# Nanobody design against a NIPSNAP domain

This site on a NIPSNAP domain-containing protein from Pseudomonadota posed a mixed chemical problem. Its helices and strands set greasy side chains among glutamines and arginines, so a binder had to cover hydrophobic surface without leaving polar groups buried and unpaired.

Target sequence: MIVEMRTYSLTPGSVSKWLRLYEEKGFPVHKEILGNLIGYFHTEIGDVNEVIHMWGYESFEDRQQRRAQLAKHADWQAFLADALPILQTQQIKILSCATFSPIR

Starting nanobody (VHH): QVQLVESGGGSVQAGGSLRLSCAASGQLIDSLNLGWFRQAPGKEREGVAALITLGLITYYADSVKGRFTVSLDNAKNTVYLQMNSLKPEDTALYYCAASLRRVKEPLKPSEYDYWGQGTQVTVSA

Computed backbone of the complex, before any changes:
């Protein structure tokens, strides 16, 4: 399993708005198509205008196929139209699991 | 650090086609907002096409709509510009550009922080 970690910096004061919008409009289609949500977080102390979320995939090919399917989905496109104005930056890391990790 | 290397330029007759490639390193291609720009001698650099990878949203200059197409190859960490029905006025040095920041005006050079060295495209009449 590979893990994608996505860190989004949002406009100041927008984390609650992002989470409500995501839960209502984005999460159902996102979860259905990607399938393996490891966790979805927001920063409590530090850079407080951030969300961090992690997804598991079987391979790079699995990730490519699922993300291509997501991009075509009308509900996902509708979510992004509302969400992209709130998003300031994104940072993405693809992680390999250590053999001792409880998530592997 | 993002490094970008363009390739695929060359000479072609009007009506021909070329595919430009831009290989990225230091970041995954689908984590970047991407732009293709061109600069003819004596002219300012202008936006040709762009790709906002979250959502795969594409933008094209009016002068290239219907002729040029941007696409990704995640396995090769590469963005492409397919250029069809080329015209002499498409002759320019073509640049790939990238940003980790939100891009508000995708065809403006000021939106992009990382640039390649460019690849020459020459279209003869």
């Amino acid at each position: 399993m590979i893990v994608e970690m996505r860190t989004y910096s949002l406009t100041p004061g927008s984390v609650s708005k992002w989470l409500r919008l995501y839960e209502e409009k984005g999460f159902p289609v996102h979860k259905e198509i990607l399938g393996n949500l490891i966790g979805y977080f927001h920063t409590e102390i530090g850079d407080v205008n951030e969300v961090i979320h992690m997804w598991g995939y079987e391979s790079f090919e699995d990730r490519q196929q699922r993300r291509a399917q997501l991009a075509k989905h009308a509900d996902w496109q509708a979510f992004l139209a509302d969400a992209l104005p709130i998003l300031q930056t994104q940072q993405i890391k693809i992680l390999s699991c250590a053999t001792f990790s409880p998530i592997r | 650090q993002v490094q970008l290397v363009e390739s695929g330029g060359g000479s072609v007759q009007a009506g021909g086609s070329l595919r430009l490639s831009c290989a990225a390193s230091g970041q995954l291609i689908d984590s970047l907002n991407l732009g293709w720009f061109r600069q003819a001698p004596g002219k300012e650099r202008e936006g040709v096409a762009a790709l906002i990878t979250l959502g795969l949203i594409t933008y094209y200059a009016d002068s290239v709509k219907g002729r040029f197409t941007v696409s990704l190859d995640n396995a090769k960490n590469t963005v492409y510009l397919q250029m069809n029905s080329l015209k002499p006025e498409d002759t320019a040095l073509y640049y790939c550009a990238a940003s980790l920041r939100r891009v508000k005006e995708p065809l403006k050079p000021s939106e992009y922080d990382y640039w390649g060295q460019g690849t020459q495209v020459t279209v003869s009449a």

Every structure and binding outcome here came from computation, and none was measured. Residues are numbered sequentially along each chain, without an antibody numbering scheme. Each step edited the template, meaning the best design so far, and was compared with it. The first template was the starting nanobody, which the model could not place reliably on the target.

## CDR1, CDR2 and the helical surface

Step 1 changed the binder's Asp30, in CDR1, to Asn. The prediction was that, with this edit, the binder would bind the target less well. The edit removed a negative charge while keeping nearly the same shape. Neither version had a dependable pose, so contacts could not explain the difference, and Asp30 stayed.

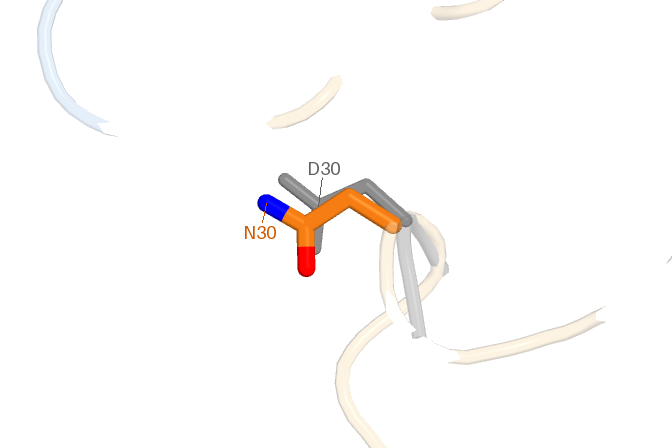
Asp30 to Asn in overlay, with no target residue near enough to draw; close-ups show the old side chain in gray, the new in orange and target residues in blue. Only one of the repeated predictions is pictured each time, with dashes for its possible hydrogen bonds; the text follows the consensus of the predictions, so the two can differ.

Step 2 changed Gly55, in CDR2, to Ala. Per the model, binding moved upward relative to the template. A credible pose appeared, with the new methyl group resting against the target's helical Leu80. Alanine probably helped by adding a little hydrophobic surface and restricting a flexible backbone. This design became the template.

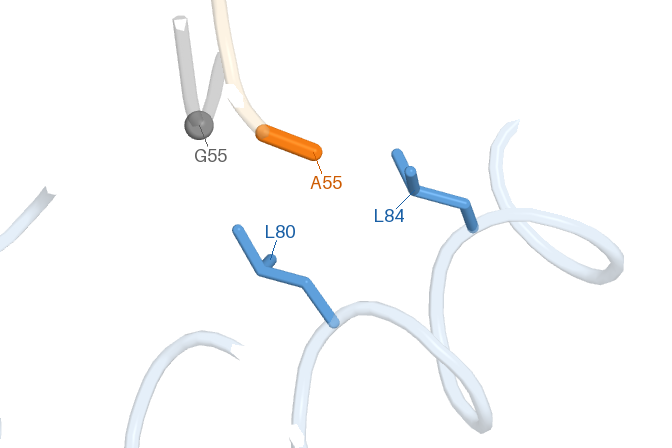
Gly55 to Ala, with target Leu80 and Leu84.

Step 3 changed the neighboring Leu56 to Val. Frankly, the mutant looked like a setback in the prediction. Leucine had lain against the target's Ala71, and with valine the pose became uncertain. Being shorter and branched close to the backbone, valine may have failed to reach that helix. Leu56 was kept.

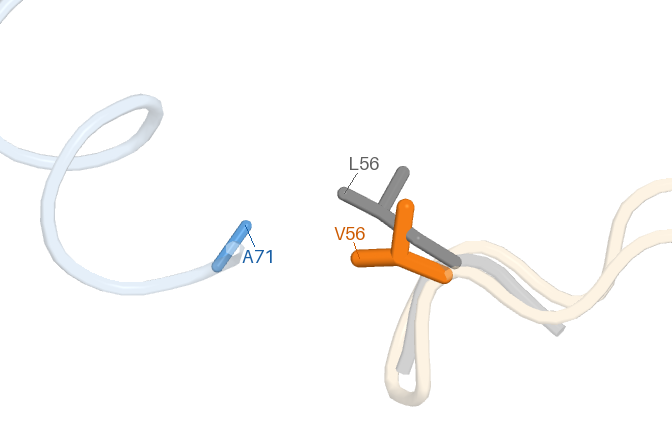
Leu56 to Val, with target Ala71.

## CDR2 and CDR3 between helix and strand

Step 4 combined Leu54 to Ser in CDR2 with Leu100 to Tyr in CDR3. Against the target, this form was predicted to perform far worse than the template. Leu54 had touched target Leu80, and the backbone of Leu100 had hydrogen-bonded to that of target Gln90. No reliable pose remained. Serine offered little to a greasy neighbor and tyrosine added bulk near the strand, so either could have been responsible. Both were dropped.

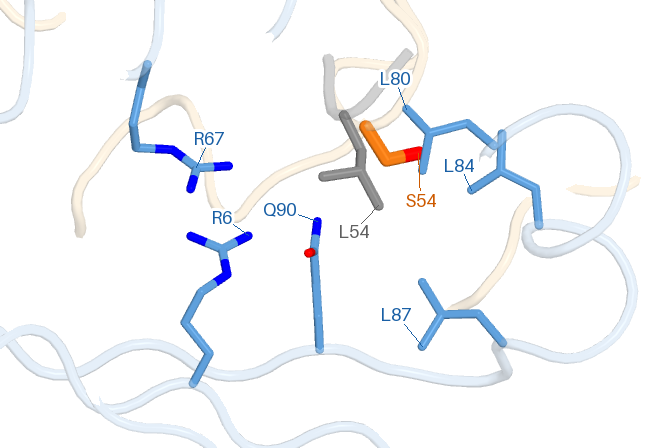
Leu54 to Ser in overlay, with target Arg6, Arg67, Leu80, Leu84, Leu87 and Gln90.

Step 5 paired Leu54 to Pro with Arg102 to Tyr in CDR3. With these edits, the binder was expected to bind far worse. Besides the Leu54 contact with target Leu80, the template had Arg102 lying along target Pro85 and Gln88, bonded backbone to backbone with the latter. The variant could not be placed with confidence. Proline constrains a loop and tyrosine lacks arginine's flexibility, but their effects were not separated here. Neither was kept.

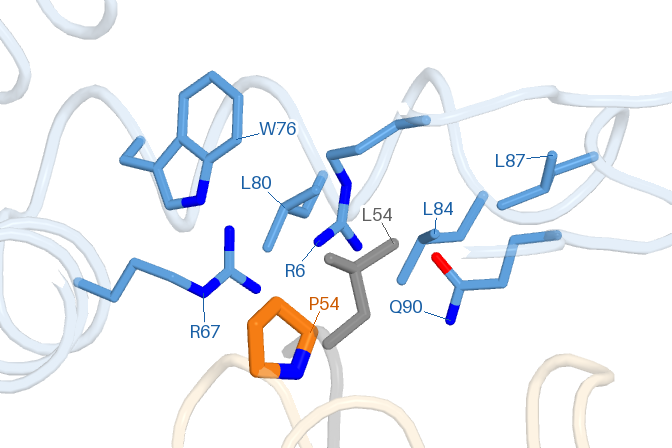
Leu54 to Pro, with target Arg6, Arg67, Trp76, Leu80, Leu84, Leu87 and Gln90.

## CDR1, its neighboring loops and the strand edge

Step 6 tried Asp30 to Asn again, now alongside Ala55. Modelled binding fell steeply relative to the template. Asp30 had formed a salt bridge with the target's Arg63, which a neutral amide could not reproduce, and the pose was no longer dependable. That charge pair plausibly anchored this particular arrangement. Asp30 stayed.

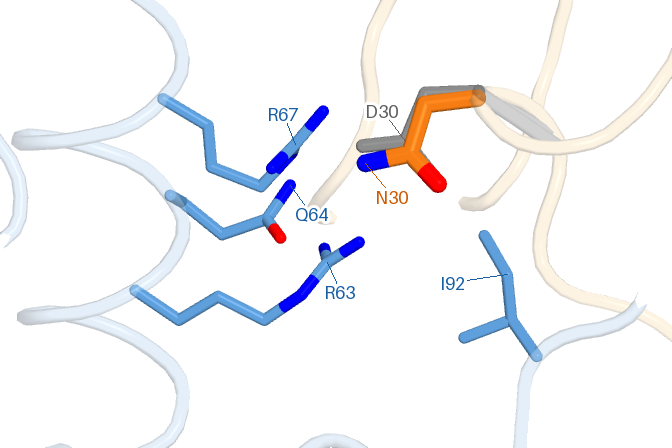
Asp30 to Asn in overlay, with target Arg63, Gln64, Arg67 and Ile92.

Step 7 combined Asp30 to Asn with Arg102 to Tyr. In the model, the double mutant looked like a large loss. It altered both the salt bridge to target Arg63 and the residue lying along target Pro85 and Gln88, and gave no trustworthy pose. Since Asn30 alone had already done comparable damage, this said little about Tyr102. The template was unchanged.

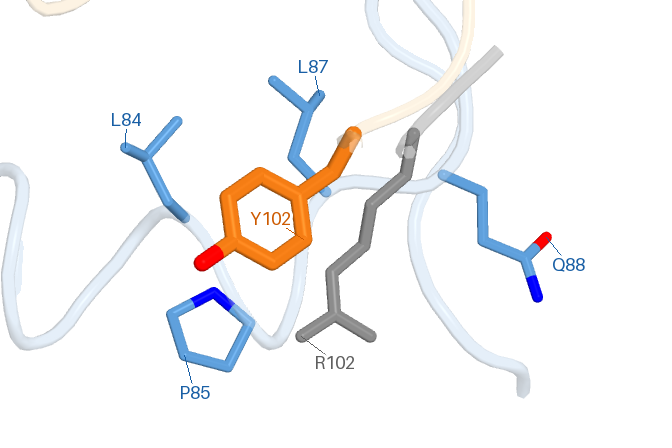
Arg102 to Tyr, with target Leu84, Pro85, Leu87 and Gln88.

Step 8 changed both Ser31, in CDR1, and Leu100 to Trp. This form's predicted performance was far below the template's. Ser31 had touched target Ile92, and both binder residues had made hydrogen bonds involving backbone with target Gln90. Such bonds require a close approach, which the large indole rings may have obstructed. The model found no convincing placement, and both edits were discarded.

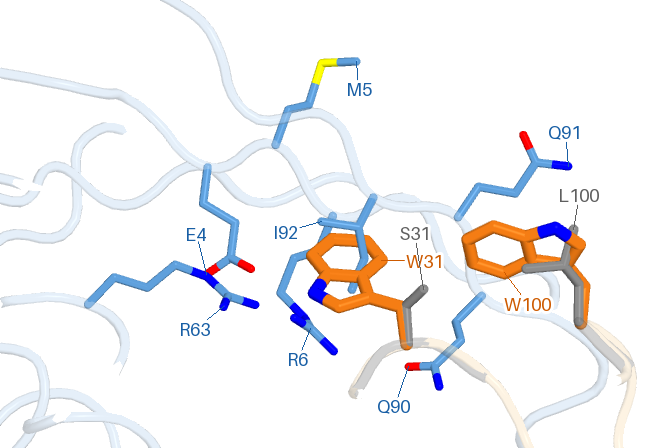
Ser31 to Trp and Leu100 to Trp in overlay, with target Glu4, Met5, Arg6, Arg63, Gln90, Gln91 and Ile92.

Step 9 paired Asp30 to Arg with Ser31 to Thr. If both edits were made, the model indicated, binding would be far worse. Arg30 put a positive charge where aspartate had paired with target Arg63, making repulsion a reasonable suspect. Thr31 also added a methyl group beside target Gln90 and Ile92, with unknown effect. The pose became unreliable, and neither edit was retained.

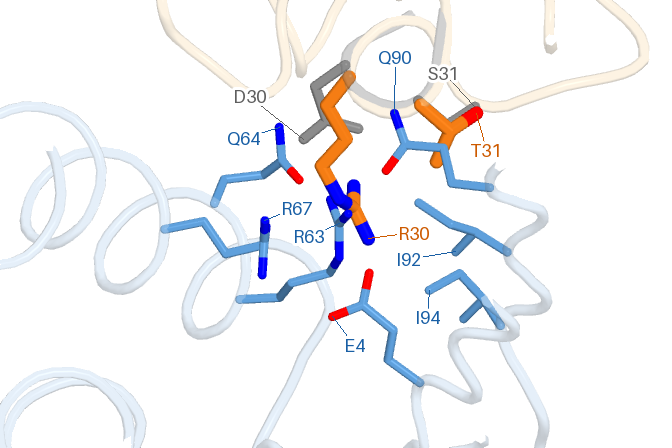
Asp30 to Arg and Ser31 to Thr in overlay, with target Glu4, Arg63, Gln64, Arg67, Gln90, Ile92 and Ile94.

Step 10 combined Ser31 to Ile with Ile57 to Leu in CDR2. Computed binding rose relative to the template. The pose shifted: Ile31 kept the backbone hydrogen bond to target Gln90 but lacked serine's contact with Ile92, while Leu57 settled against target Gln77, where isoleucine had only grazed Leu84.

Elsewhere, binder Leu28 left target Phe60 and Ile94, and binder Ile29 came to rest on Ile92 and Ile94. Asp30 gave up its salt bridge to Arg63 and instead hydrogen-bonded to the backbone of target Ile92. The gain may have reflected this reseating along the strand and could not be assigned to either edit. Both entered the template.

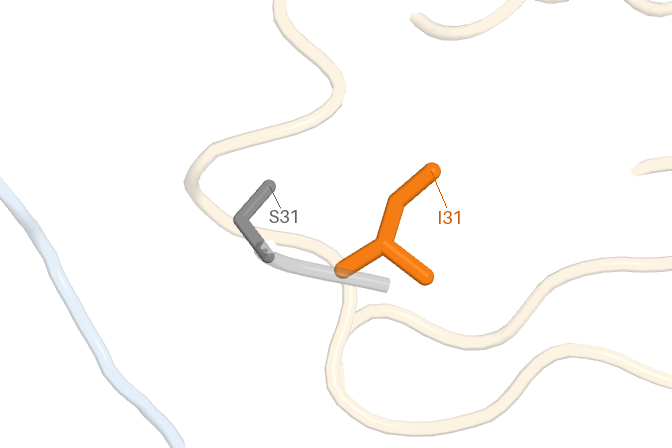
Ser31 to Ile in overlay, with no target residue near enough to draw.

Step 11 paired Ile31 to Leu with Leu56 to Trp. Plainly put, the mutant looked much poorer in the prediction. Ile31 had held the backbone bond to target Gln90 and Leu56 had touched target Ala71, but the variant had no dependable pose. Altered branching at position 31 or crowding at position 56 could have explained it. Both edits were dropped.

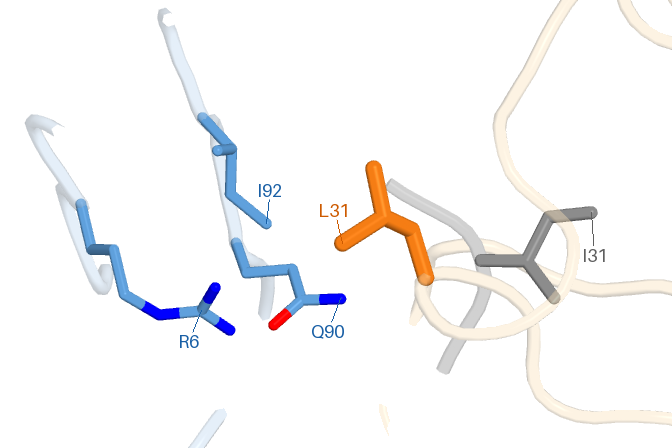
Ile31 to Leu in overlay, with target Arg6, Gln90 and Ile92.

## The hydrophobic patch around target Trp76 and Leu80

Step 12 combined Leu54 to Gly with Leu100 to Gln. Against the target, this form was computed to fare far worse than the template. Leu54 had made a backbone hydrogen bond to target Trp76, while Leu100 only brushed Gln88, Thr89 and Gln90. The pose became uncertain. Glycine could in principle make the same bond, so lost hydrophobic bulk or a looser loop seemed plausible, though Gln100 could also have contributed. The template stood.

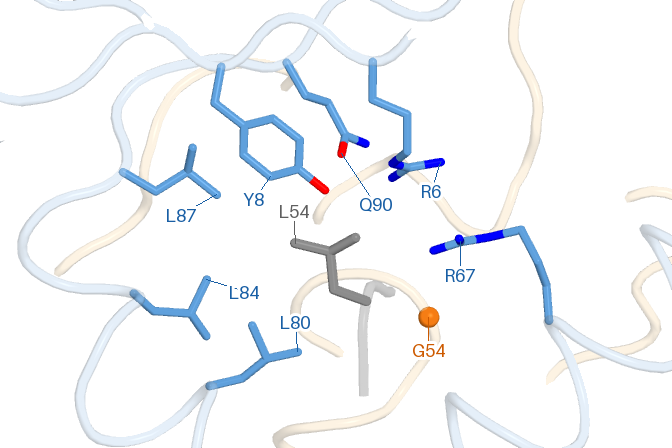
Leu54 to Gly in overlay, with target Arg6, Tyr8, Arg67, Leu80, Leu84, Leu87 and Gln90.

Step 13 paired Leu54 to Ile with Lys108 to Arg in CDR3. With these edits, the binder was predicted to bind better. Ile54 met the target's Tyr8, in place of leucine's backbone bond to Trp76, and binder Asp30 gained contact with target Gln91. Position 108 made no lasting contact in either form. A better hydrophobic fit at position 54 was the more direct explanation, although it was not tested alone. Both edits were carried forward.

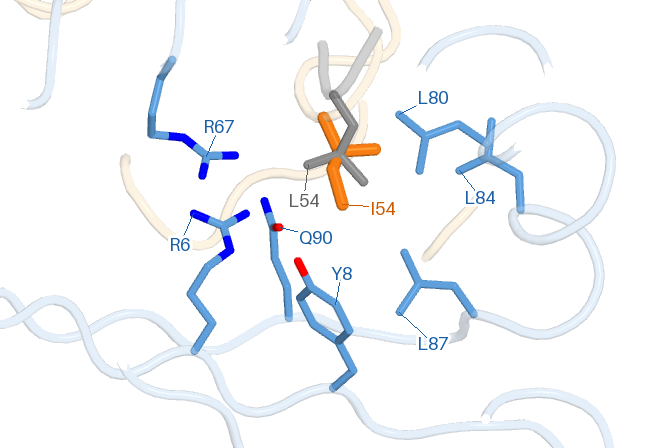
Leu54 to Ile, with target Arg6, Tyr8, Arg67, Leu80, Leu84, Leu87 and Gln90.

## CDR1 along target Gln90 to Ile92

Step 14 combined Asp30 to Asn with Leu34 to Met, also in CDR1. Per the model, binding moved neither up nor down to any real degree. Asn30 kept the contact with target Gln91 and the hydrogen bond to the Ile92 backbone, and also touched Gln90. Neither residue at position 34 engaged the target steadily. With the salt bridge already gone, an amide could apparently serve in place of the carboxylate. The template was left as it was.

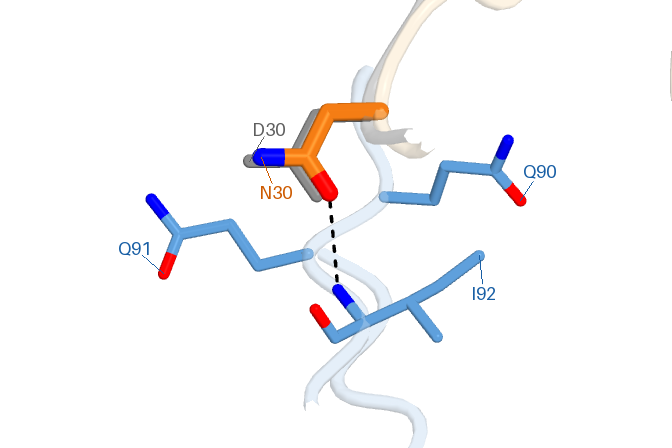
Asp30 to Asn, with target Gln90, Gln91 and Ile92.

Step 15 paired Leu28 to Ala, in CDR1, with Asp30 to Asn. This mutant looked like a large improvement in the prediction. Position 28 had no steady target contact before or after, and Asn30 preserved aspartate's interactions with target Gln91 and Ile92. The gains appeared in CDR2, where Ile54 now lay against target Trp76 and Gln90, and Leu57 reached Ala81.

Local contacts did not explain so large an effect. Trimming an idle leucine may have let the binder settle more closely, but Ala28 was never tested without Asn30. The pair joined the template.

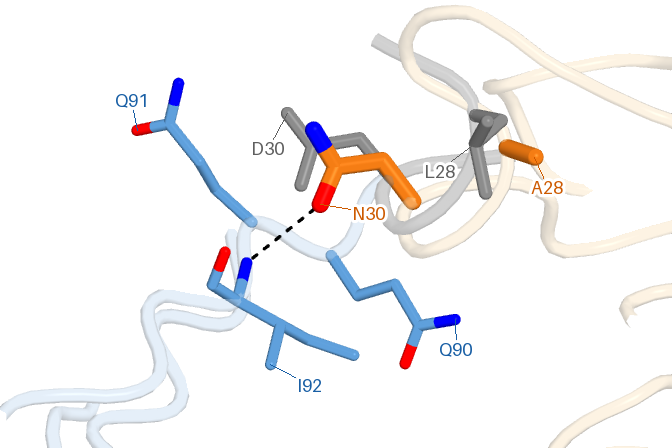
Asp30 to Asn and Leu28 to Ala, with target Gln90, Gln91 and Ile92.

## Where CDR1 and CDR2 meet the target

Step 16 combined Leu32 to Tyr in CDR1 with Tyr59 to Trp in CDR2. This form was predicted to perform worse than the template. Leu32 had rested on target Leu87, Thr89 and Gln90. Tyrosine traded Gln90 for Gln88 and hydrogen-bonded to the Leu87 backbone, while Trp59 lost the faint touch that Tyr59 had made with target Leu84.

Binder Thr53 gained a hydrogen bond to target Gln90, but Ile52 left Leu84, and Ile54 lost both its packing and its backbone bond with Trp76. The new hydrogen bonds apparently did not repay the disturbed CDR2 packing. Neither edit was kept.

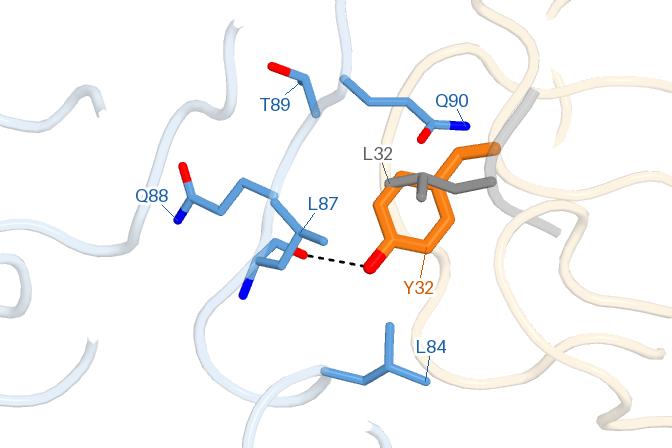
Leu32 to Tyr, with target Leu84, Leu87, Gln88, Thr89 and Gln90.

Step 17 paired Ile31 to Thr with Ala55 to Tyr. With both in place, binding was expected to be far worse. Ile31 had supplied the backbone bond to target Gln90, and Ala55 had nestled against target Gln77 and Leu80. The variant could not be positioned reliably. A tyrosine ring may not have fitted where a methyl group had, though Thr31 could share the blame. Both were rejected.

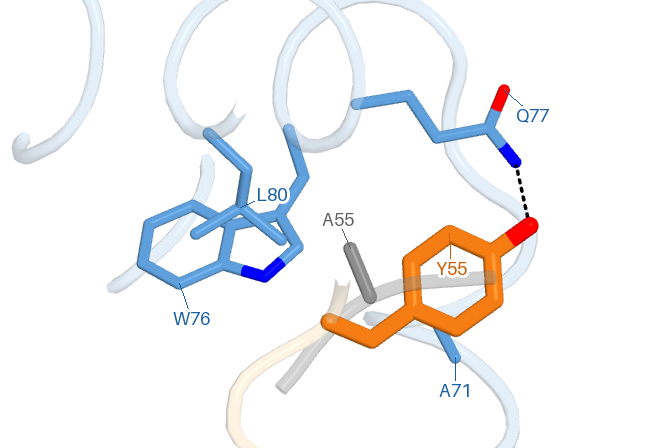
Ala55 to Tyr, with target Ala71, Trp76, Gln77 and Leu80.

Step 18 changed Thr53, in CDR2, to Val. Modelled binding moved downward relative to the template. Threonine had only skimmed target Gln90, and valine made no steady contact. Next door, Ile54 lost its packing against target Trp76 and Leu80 and its backbone bond to Trp76. Because the edit swapped a hydroxyl for a methyl at similar size, the hydroxyl probably helped hold the loop in shape. Thr53 stayed.

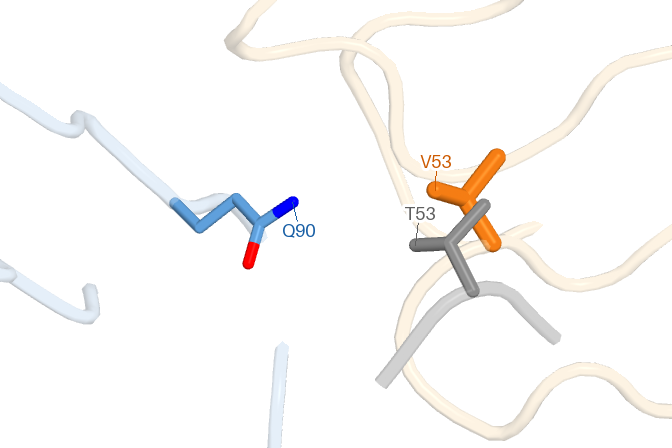
Thr53 to Val, with target Gln90.

## The interface as a whole

The best design came from step 15, with a confidently modelled interface and far better predicted binding than the start. It carried Ala28, Asn30, Ile31, Ile54, Ala55, Leu57 and Arg108.

Final sequence: QVQLVESGGGSVQAGGSLRLSCAASGQAINILNLGWFRQAPGKEREGVAALITIALLTYYADSVKGRFTVSLDNAKNTVYLQMNSLKPEDTALYYCAASLRRVKEPLRPSEYDYWGQGTQVTVSA

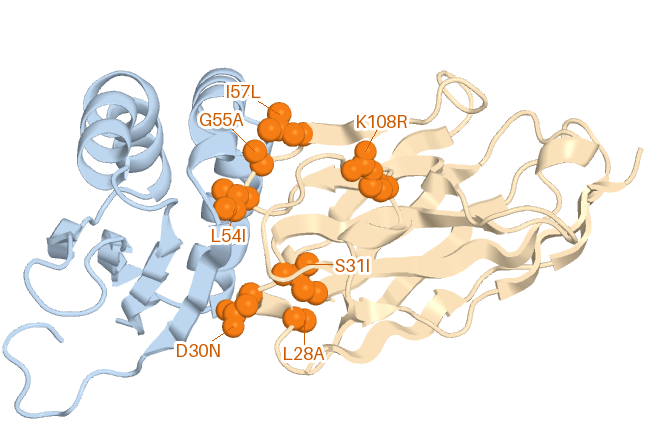
The whole final complex, with the target in pale blue, the binder in pale orange and side chains that differ from the start as orange spheres.

On the helical side, the predictions favored aliphatic CDR2 side chains of modest size. Binder Ile54 sat among target Tyr8, Trp76, Leu80 and Gln90, Ala55 against Gln77 and Leu80, and Leu57 against Gln77, Leu80 and Ala81. Ile52 covered target Leu84, while Leu56 packed against Ala71 and made backbone hydrogen bonds with it and Gln77. The framework's Ala75 touched target Gln64.

Along the strand, they favored hydrophobic packing combined with backbone hydrogen bonds. Binder Ile29 covered target Ile92 and Ile94, and Leu32 covered Leu87, Thr89 and Gln90. Ile31 bonded through its backbone to Gln90, and a small polar side chain at position 30 bonded to the Ile92 backbone. In CDR3, Arg102 lay along target Leu84, Pro85 and Gln88 and hydrogen-bonded to the backbone of that segment and Leu87.

The predictions argued against Val at binder positions 53 and 56, and against removing the charge at position 30 while it paired with target Arg63. With less certainty, since these edits came in pairs, they also disfavored Ser, Pro or Gly at position 54, replacing Leu100, and introducing large aromatic rings into the contact loops.